The binder covers a patch of beta sheet and its neighboring loops, where aromatic and other nonpolar side chains lie among polar and acidic ones. This surface belongs to a catechol 2,3-dioxygenase-like lactoylglutathione lyase family enzyme from Actinomycetes, and the binder is a nanobody of 116 residues.

Target sequence: MAVDLNHTIVQSRNKRASAEFLGGILGLPVGKDWGPFTPLETSNGVTLDYMEATSIQPNHYCFIVSEPEFDAIFARIQEAGLEFWADPGHHTSGEINHLYGGRGVYFDDPDGHNMEVITAPYA

Starting nanobody: QLQLVESGGGLVQAGGSMRLSCAASGSISGYIEGWHRQAPGKQRELVAAIFAEAPWYDDSVKGRFTISRDNTKNTVYLQMNSLKVEDTAVYYCARLKYHTLEPYYWGQGTQVTVSS

The predicted pose of the binder on its target:
């Protein structure tokens, strides 16, 4: 029996803007609003359902991508002038990491969520 | 079995205000609650929904109605301002399925009548 993550809720100050920020960086389309949510669907069908909140708990989200997708994503991070780090603690600014035989990068979204893109699982 | 009990309905003149309450027999935390209304001869329509502090409104009521909740009382509210005769309906509290917003628990309804 398989257990798959179907969706998760992401708190934001502006659901459309935050979904479009991440969708633009990752190269993913932002879906149509439904009820209080703006959905951003990842390639395996898991949605990030952005909702507006006045108090935001920062969370961490990691996306695994191919090497060519990483190149495109990292280029967009650099073109947007985003600060980025090799580590989640923000100790190594302006660098990526090469953990577990791949590449990894961290950046923050507008609401302070810690975003990560990797090309190889950390297992 | 979850029970939803609406209260606060009645007769009000156009331009007036009314507040509806929906008391749940269990926790509302982590669920989507909403208000439907059914005017005579019409189908039920969703007019407002809330998850946590994030509301949604149908265009027909946006700016006039406010949905809110109190988790400590397991109660959802609908504040209705600037009421119009066309707001006359039975108002139902409902618990809604994620994504589809299909109701799967209903209250018994409370009548709201707006007179000109």
């Amino acid at each position: 029996m398989a257990v798959d993550l179907n969706h998760t809720i992401v708190q934001s100050r502006n659901k459309r803007a935050s979904a479009e920020f991440l969708g633009g960086i990752l190269g993913l389309p932002v879906g149509k609003d439904w009820g209080p949510f703006t959905p951003l669907e990842t390639s395996n069908g898991v949605t990030l359902d952005y909702m507006e909140a006045t108090s935001i708990q920062p969370n961490h989200y990691c996306f695994i991508v191919s090497e060519p997708e990483f190149d495109a994503i990292f280029a967009r991070i650099q073109e947007a002038g985003l600060e980025f780090w090799a580590d989640p603690g923000h100790h190594t600014s302006g660098e990526i990491n090469h953990l577990y035989g791949g590449r990894g990068v961290y950046f923050d979204d507008p609401d302070g969520h810690n975003m990560e893109v990797i090309t190889a699982p950390y297992a | 079995q979850l029970q939803l009990v609406e209260s606060g309905g009645g007769l009000v003149q156009a331009g007036g205000s009314m507040r509806l309450s929906c008391a749940a027999s269990g926790s509302i935390s982590g669920y989507i609650e909403g208000w439907h209304r059914q005017a005579p001869g019409k189908q039920r329509e969703l007019v407002a929904a809330i998850f946590a502090e994030a509301p949604w409104y149908d265009d027909s009521v946006k700016g006039r109605f406010t949905i809110s909740r109190d988790n400590t009382k397991n109660t959802v509210y609908l504040q209705m301002n600037s009421l119009k005769v066309e707001d006359t309906a039975v108002y139902y509290c409902a618990r809604l399925k994620y994504h589809t917003l299909e109701p799967y628990y209903w209250g018994q309804g409370t009548q709201v009548t707006v007179s000109s």

All structures and binding outcomes here are computed predictions, and none has been measured. Numbering runs sequentially along each chain and follows no antibody scheme. The nanobody meets the target mainly through its second and third binding loops, CDR2 and CDR3, and each candidate is made from the best design so far and compared with it.

The first candidate changes glutamate 53 to asparagine and alanine 54 to tryptophan in CDR2. Glu53 rests against the target's Ala53 and Thr54 and hydrogen bonds to that threonine's backbone and side chain, while Ala54 touches target Met51. Swapping in the pair is predicted to weaken binding. The model cannot place this variant reliably, and either lost hydrogen bonds or added bulk could be responsible.

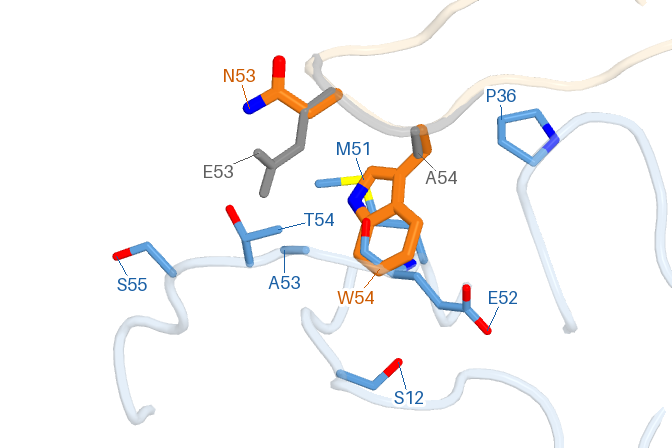
Glutamate 53 to asparagine and alanine 54 to tryptophan are overlaid on the earlier pose near target Met51, Ala53 and Thr54, with old side chains gray, new ones orange and target residues blue. In every panel, a dashed line is a polar contact in that particular model; the description keeps to bonds found in a majority of the models.

The next candidate combines alanine 54 to glycine, beside target Met51, with histidine 99 to lysine in CDR3, where the histidine leans on target Trp34. Per the model, these edits probably impair recognition. No dependable structure emerges. Glycine removes a methyl group and loosens the backbone, which may matter, but its effect cannot be separated from the lysine's.

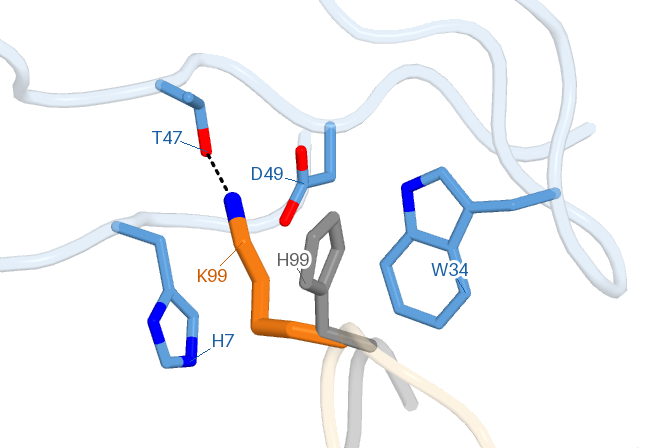
Histidine 99 to lysine is shown with target His7, Trp34, Thr47 and Asp49.

Tyrosine 98 to threonine alters the CDR3 residue that sits among the target's His7, Ile9, Trp34, Phe37 and Asp49, hydrogen bonded to the aspartate. The edit leaves the nanobody a weaker binder in the prediction. Its new contacts are uncertain, but threonine is probably too short to span the surface that the ring covers.

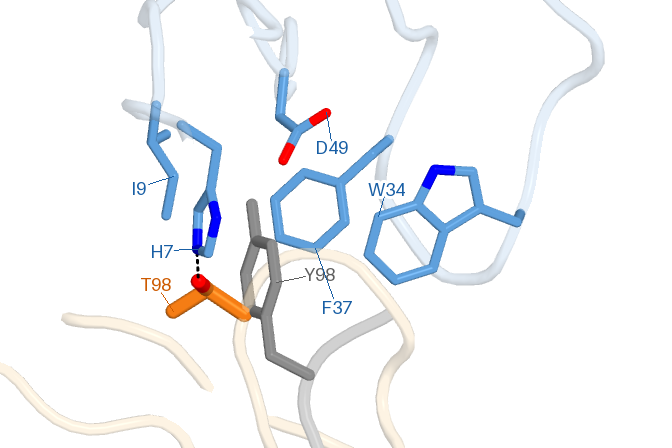
Tyrosine 98 to threonine appears among target His7, Ile9, Trp34, Phe37 and Asp49.

Another candidate pairs tyrosine 98 to arginine with leucine 101 to isoleucine, replacing CDR3 residues that both touch target Trp34. Swapping them in is expected to weaken binding, and the binding geometry is unresolved. Arginine may put charge too close to nonpolar target side chains, though isoleucine's different branching could also contribute.

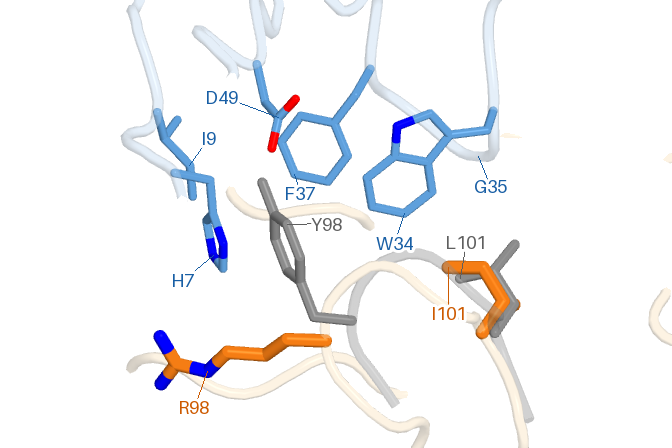
Tyrosine 98 to arginine and leucine 101 to isoleucine are overlaid on the earlier pose near target Trp34, Phe37 and Asp49.

Tyrosine 98 to aspartate exchanges the ring and its hydrogen bond to target Asp49 for a short acid. According to the model, this probably impairs recognition. With no trustworthy structure, the reason is an inference: aromatic packing disappears, and the new charge may repel Asp49.

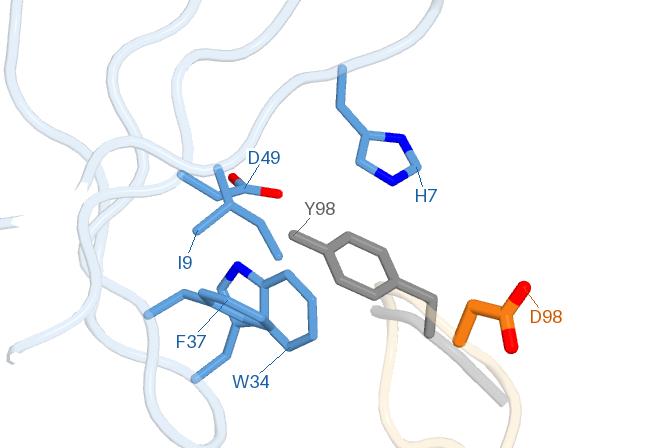
Tyrosine 98 to aspartate is drawn with target His7, Ile9, Trp34, Phe37 and Asp49.

Tyrosine 98 to phenylalanine removes only the hydroxyl that bonds to target Asp49. This leaves a predicted binder about as good as before, and the starting design stays in place. Phenylalanine touches the same target residues without the hydrogen bond, which suggests that the ring supplies most of this position's value. An edit this small is useful because it separates two jobs of one side chain.

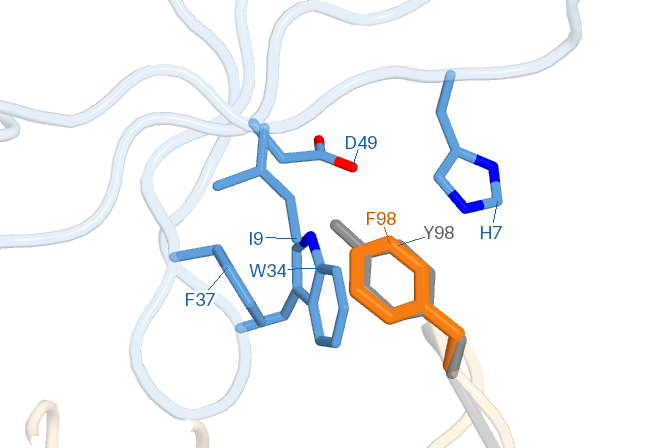
Tyrosine 98 to phenylalanine is shown amid target His7, Ile9, Trp34, Phe37 and Asp49.

Glutamate 53 to asparagine now comes alone, replacing the residue that hydrogen bonds to target Thr54. Swapping it in gives weaker predicted binding, so this edit is unfavorable even without tryptophan next door. The model settles on no clear arrangement, but the shorter, neutral amide plausibly lacks the reach and hydrogen bond accepting strength of glutamate.

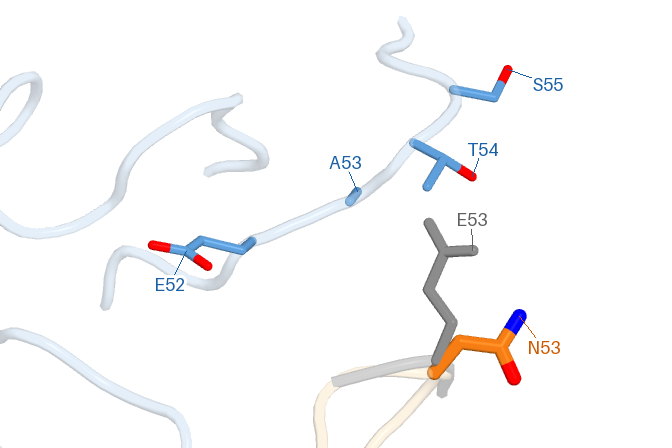
Glutamate 53 to asparagine is overlaid on the earlier pose beside target Glu52, Ala53, Thr54 and Ser55.

Histidine 99 to glycine removes a side chain that lies against target Trp34. Per the model, this probably enhances recognition, and the candidate becomes the best design so far. Gly99 only grazes Trp34, so the contacts do not explain the gain. Histidine may fit this spot awkwardly, or glycine may let CDR3 settle more comfortably.

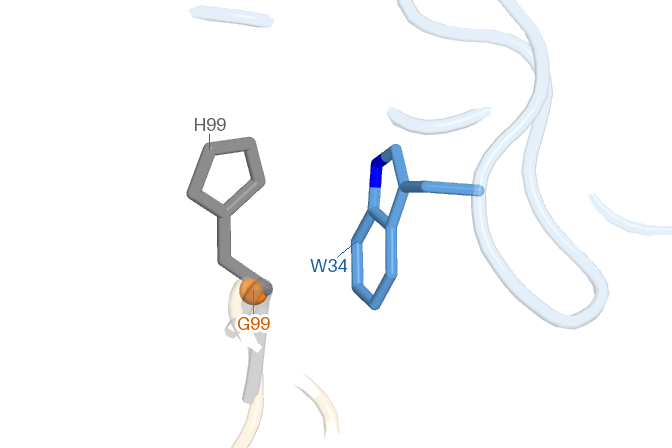
Histidine 99 to glycine is shown beside target Trp34.

With Gly99 carried forward, the next candidate changes alanine 54 to asparagine and tryptophan 56 to leucine. Ala54 meets target Met51, and Trp56, also in CDR2, lies over the target's Gly35 and Pro36. The edits leave a much weaker predicted binder, with no reliable placement. Leucine may be a poor substitute for a flat ring against this loop, and asparagine may crowd its neighbors, but neither effect is isolated.

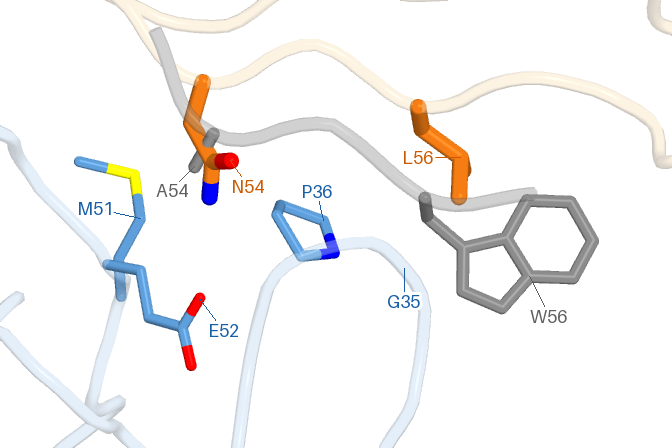
Alanine 54 to asparagine and tryptophan 56 to leucine appear with target Gly35, Pro36, Met51 and Glu52.

Alanine 54 to valine enlarges the side chain next to target Met51 while keeping it nonpolar. Swapping it in is predicted to weaken binding greatly. The new contacts cannot be established, but a likely reading is that the site has little room for a side chain that branches so near the backbone.

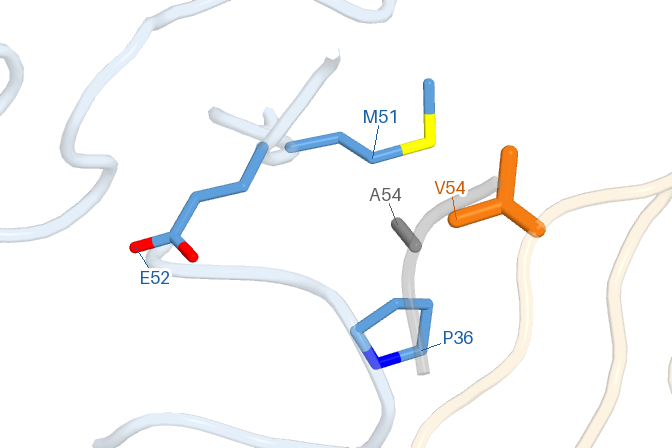
Alanine 54 to valine is drawn near target Pro36, Met51 and Glu52.

Tyrosine 98 to leucine puts an aliphatic side chain where the ring meets target His7, Ile9, Trp34, Phe37 and Asp49. Per the model, recognition probably suffers severely, and no convincing complex results. Set beside the phenylalanine result, this suggests that the site needs a flat aromatic shape as well as nonpolar character.

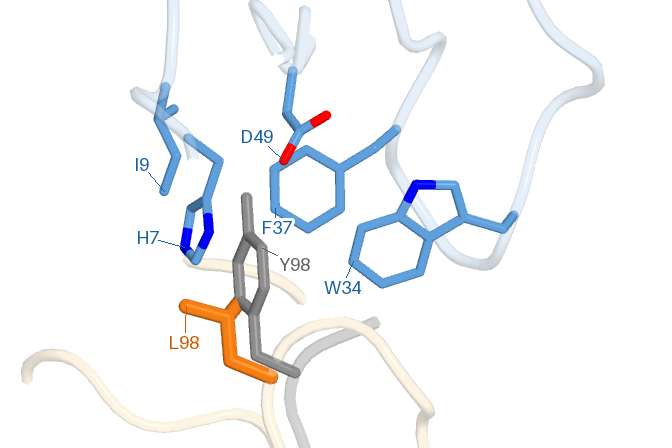
Tyrosine 98 to leucine is overlaid on the earlier pose among target His7, Ile9, Trp34, Phe37 and Asp49.

Alanine 54 to tyrosine comes together with glycine 99 to leucine, enlarging one residue that touches target Met51 and another that skims target Trp34. The pair leaves the nanobody a far weaker binder in the model, with its position on the target uncertain. Crowding at position 54 would agree with the valine result, although the leucine's share is unknown.

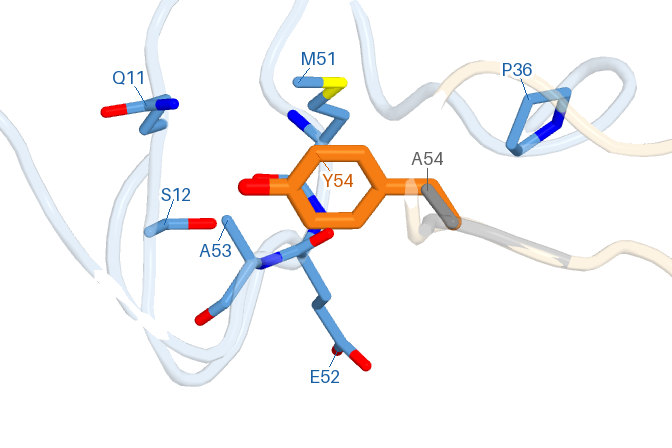
Alanine 54 to tyrosine is overlaid on the earlier pose near target Pro36, Met51, Glu52 and Ala53.

Phenylalanine 51 to tryptophan expands a CDR2 ring that nestles against the target's Ile9, Phe37 and Met51. Swapping in the larger ring is expected to weaken binding sharply. No firm structure is available to inspect, but phenylalanine may already fill this nonpolar space, leaving little room for an indole and its polar nitrogen.

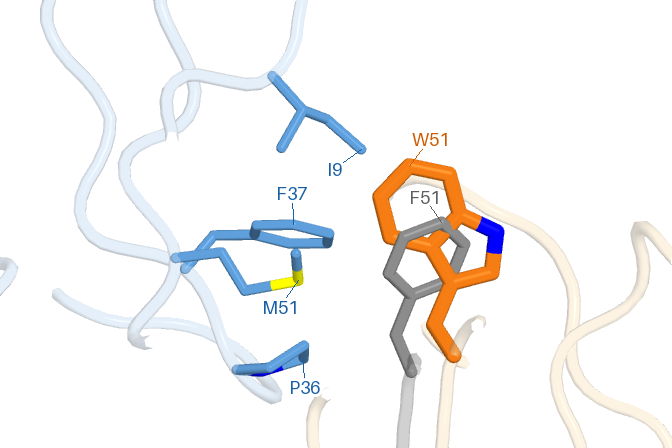
Phenylalanine 51 to tryptophan is shown with target Ile9, Pro36, Phe37 and Met51.

Alanine 52 to aspartate changes a CDR2 residue that only brushes target Met51. The model indicates that this probably enhances recognition, and Asp52 joins Gly99 in the best design so far. The aspartate makes fuller contact with Met51, though it shows no hydrogen bond or salt bridge to the target. Closer packing may help, or aspartate may steady the CDR2 turn, as it often does in short loops.

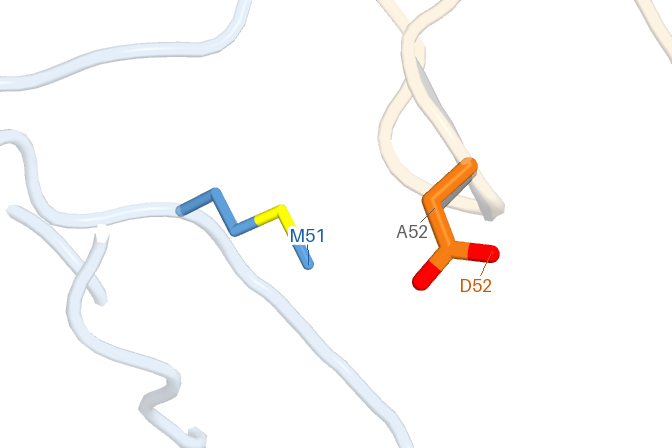
Alanine 52 to aspartate appears beside target Met51.

The next candidate combines proline 55 to threonine in CDR2 with glycine 99 to arginine. The old residues make only glancing contact, with target Pro36 and Trp34 respectively. The edits leave a stronger predicted binder, and both are carried forward.

Arg99 lies against target Trp34, hydrogen bonds to Thr47 and forms a salt bridge with Asp49. Thr55 still scarcely reaches target Pro36, but the nanobody's Ala54 now rests on that proline. Arginine seems well matched here, with a long stem for the aromatic surface and a charged tip for the polar groups. Replacing proline may also let CDR2 shift, however, so the credit belongs to the pair.

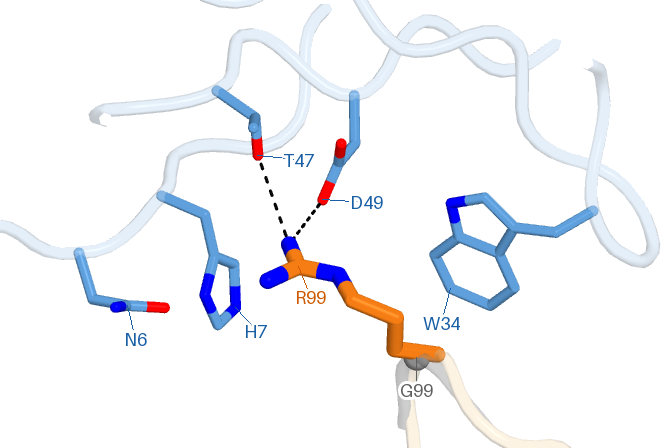
Glycine 99 to arginine is shown with target Asn6, His7, Trp34, Thr47 and Asp49.

Alanine 54 to threonine adds a hydroxyl and a methyl group to the residue now tucked against target Pro36 and Met51. Swapping it in makes predicted binding much weaker. Threonine keeps those contacts, reaches target Glu52 and hydrogen bonds to the backbones of Pro36 and Glu52. Elsewhere, though, the nanobody's Glu53 loses its packing against target Thr54, and Tyr98 loses its packing against target Ile9. The branched side chain may wedge the surfaces apart, costing more than its new bonds repay.

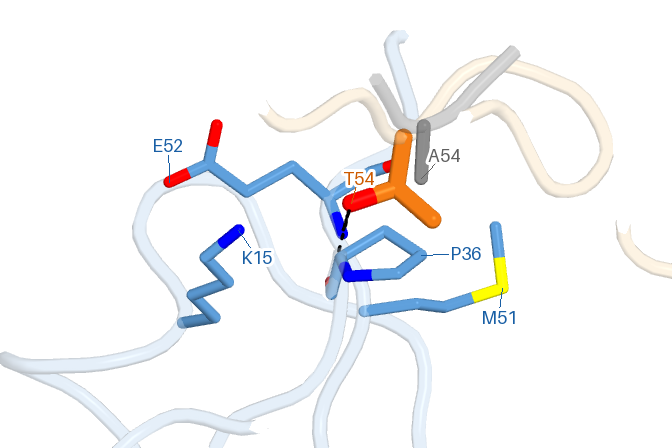
Alanine 54 to threonine is drawn with target Lys15, Pro36, Met51 and Glu52.

Glutamate 53 to tyrosine places an aromatic ring where the acid touches target Ala53 and bonds to Thr54. Per the model, this probably impairs recognition greatly. Tyrosine makes only faint contact with target Glu52 and Thr54, and the hydrogen bonds are gone. As with asparagine, the likely problem is the loss of a carboxylate at the right distance.

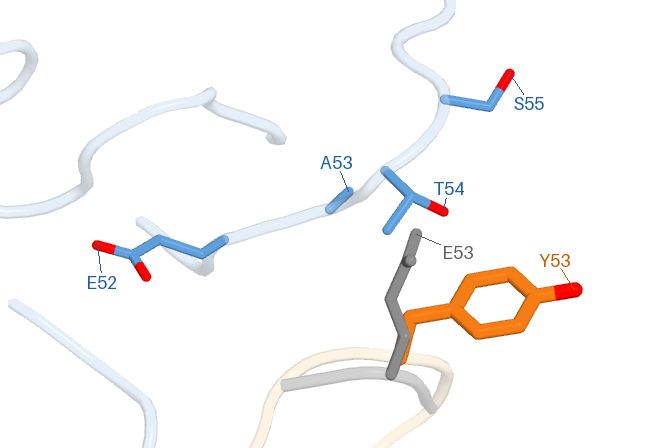
Glutamate 53 to tyrosine appears beside target Glu52, Ala53, Thr54 and Ser55.

Tyrosine 98 to valine substitutes a small branched side chain for the ring among target His7, Ile9, Trp34, Phe37 and Asp49. The edit leaves a far weaker predicted binder that the model cannot position with confidence. Lost ring packing is again the probable cause, since only phenylalanine has stood in for this tyrosine without a predicted penalty.

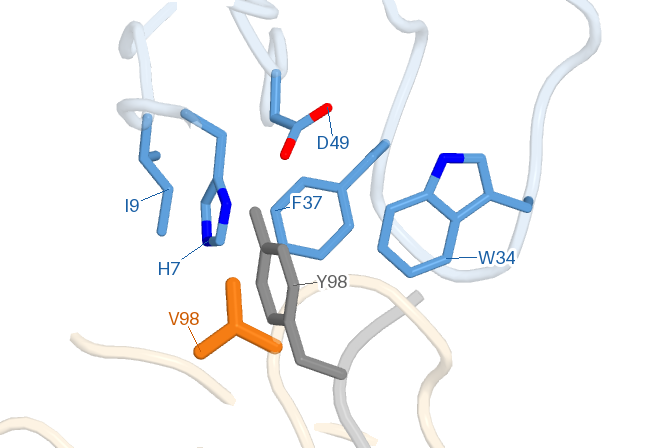
Tyrosine 98 to valine is shown among target His7, Ile9, Trp34, Phe37 and Asp49.

The best design overall differs from the start by alanine 52 to aspartate, proline 55 to threonine and histidine 99 to arginine, the last by way of glycine. It is predicted to bind far better than the starting nanobody, with moderate confidence in the modelled interface.

Final nanobody: QLQLVESGGGLVQAGGSMRLSCAASGSISGYIEGWHRQAPGKQRELVAAIFDEATWYDDSVKGRFTISRDNTKNTVYLQMNSLKVEDTAVYYCARLKYRTLEPYYWGQGTQVTVSS

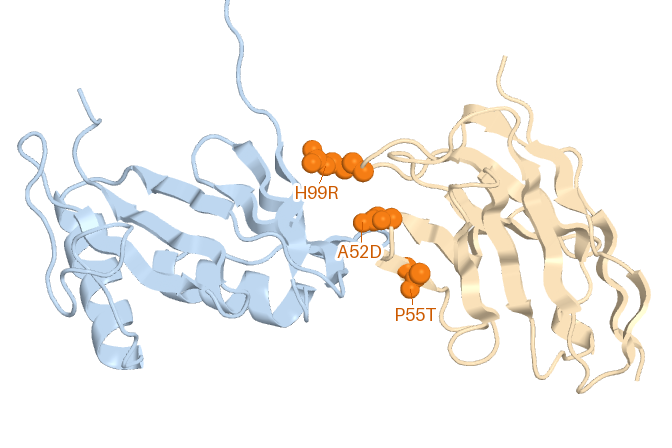
The whole final complex shows the target in pale blue and the nanobody in pale orange, with side chains that differ from the start as orange spheres.

Against this target, the predictions favor a binder with aromatic rings on the nonpolar part of the sheet: tyrosine or phenylalanine at position 98, and phenylalanine at 51. They also favor glutamate at 53 to hydrogen bond with target Thr54, and a small alanine at 54 against target Pro36 and Met51. Aspartate is preferred to alanine at 52. Arginine at 99, reaching target Thr47 and Asp49, is favored in combination with threonine at 55. The binder's Trp56 covers the target loop at Gly35 and Pro36, and its Leu101 and CDR1 residue Ile32 touch target Trp34, though no single edit tests their importance.

The predictions argue against nonaromatic residues at binder position 98, tryptophan at 51, asparagine or tyrosine at 53, and side chains larger than alanine at 54, even one that adds hydrogen bonds. They favor new contacts that leave the existing aromatic packing and the glutamate's hold on the target undisturbed.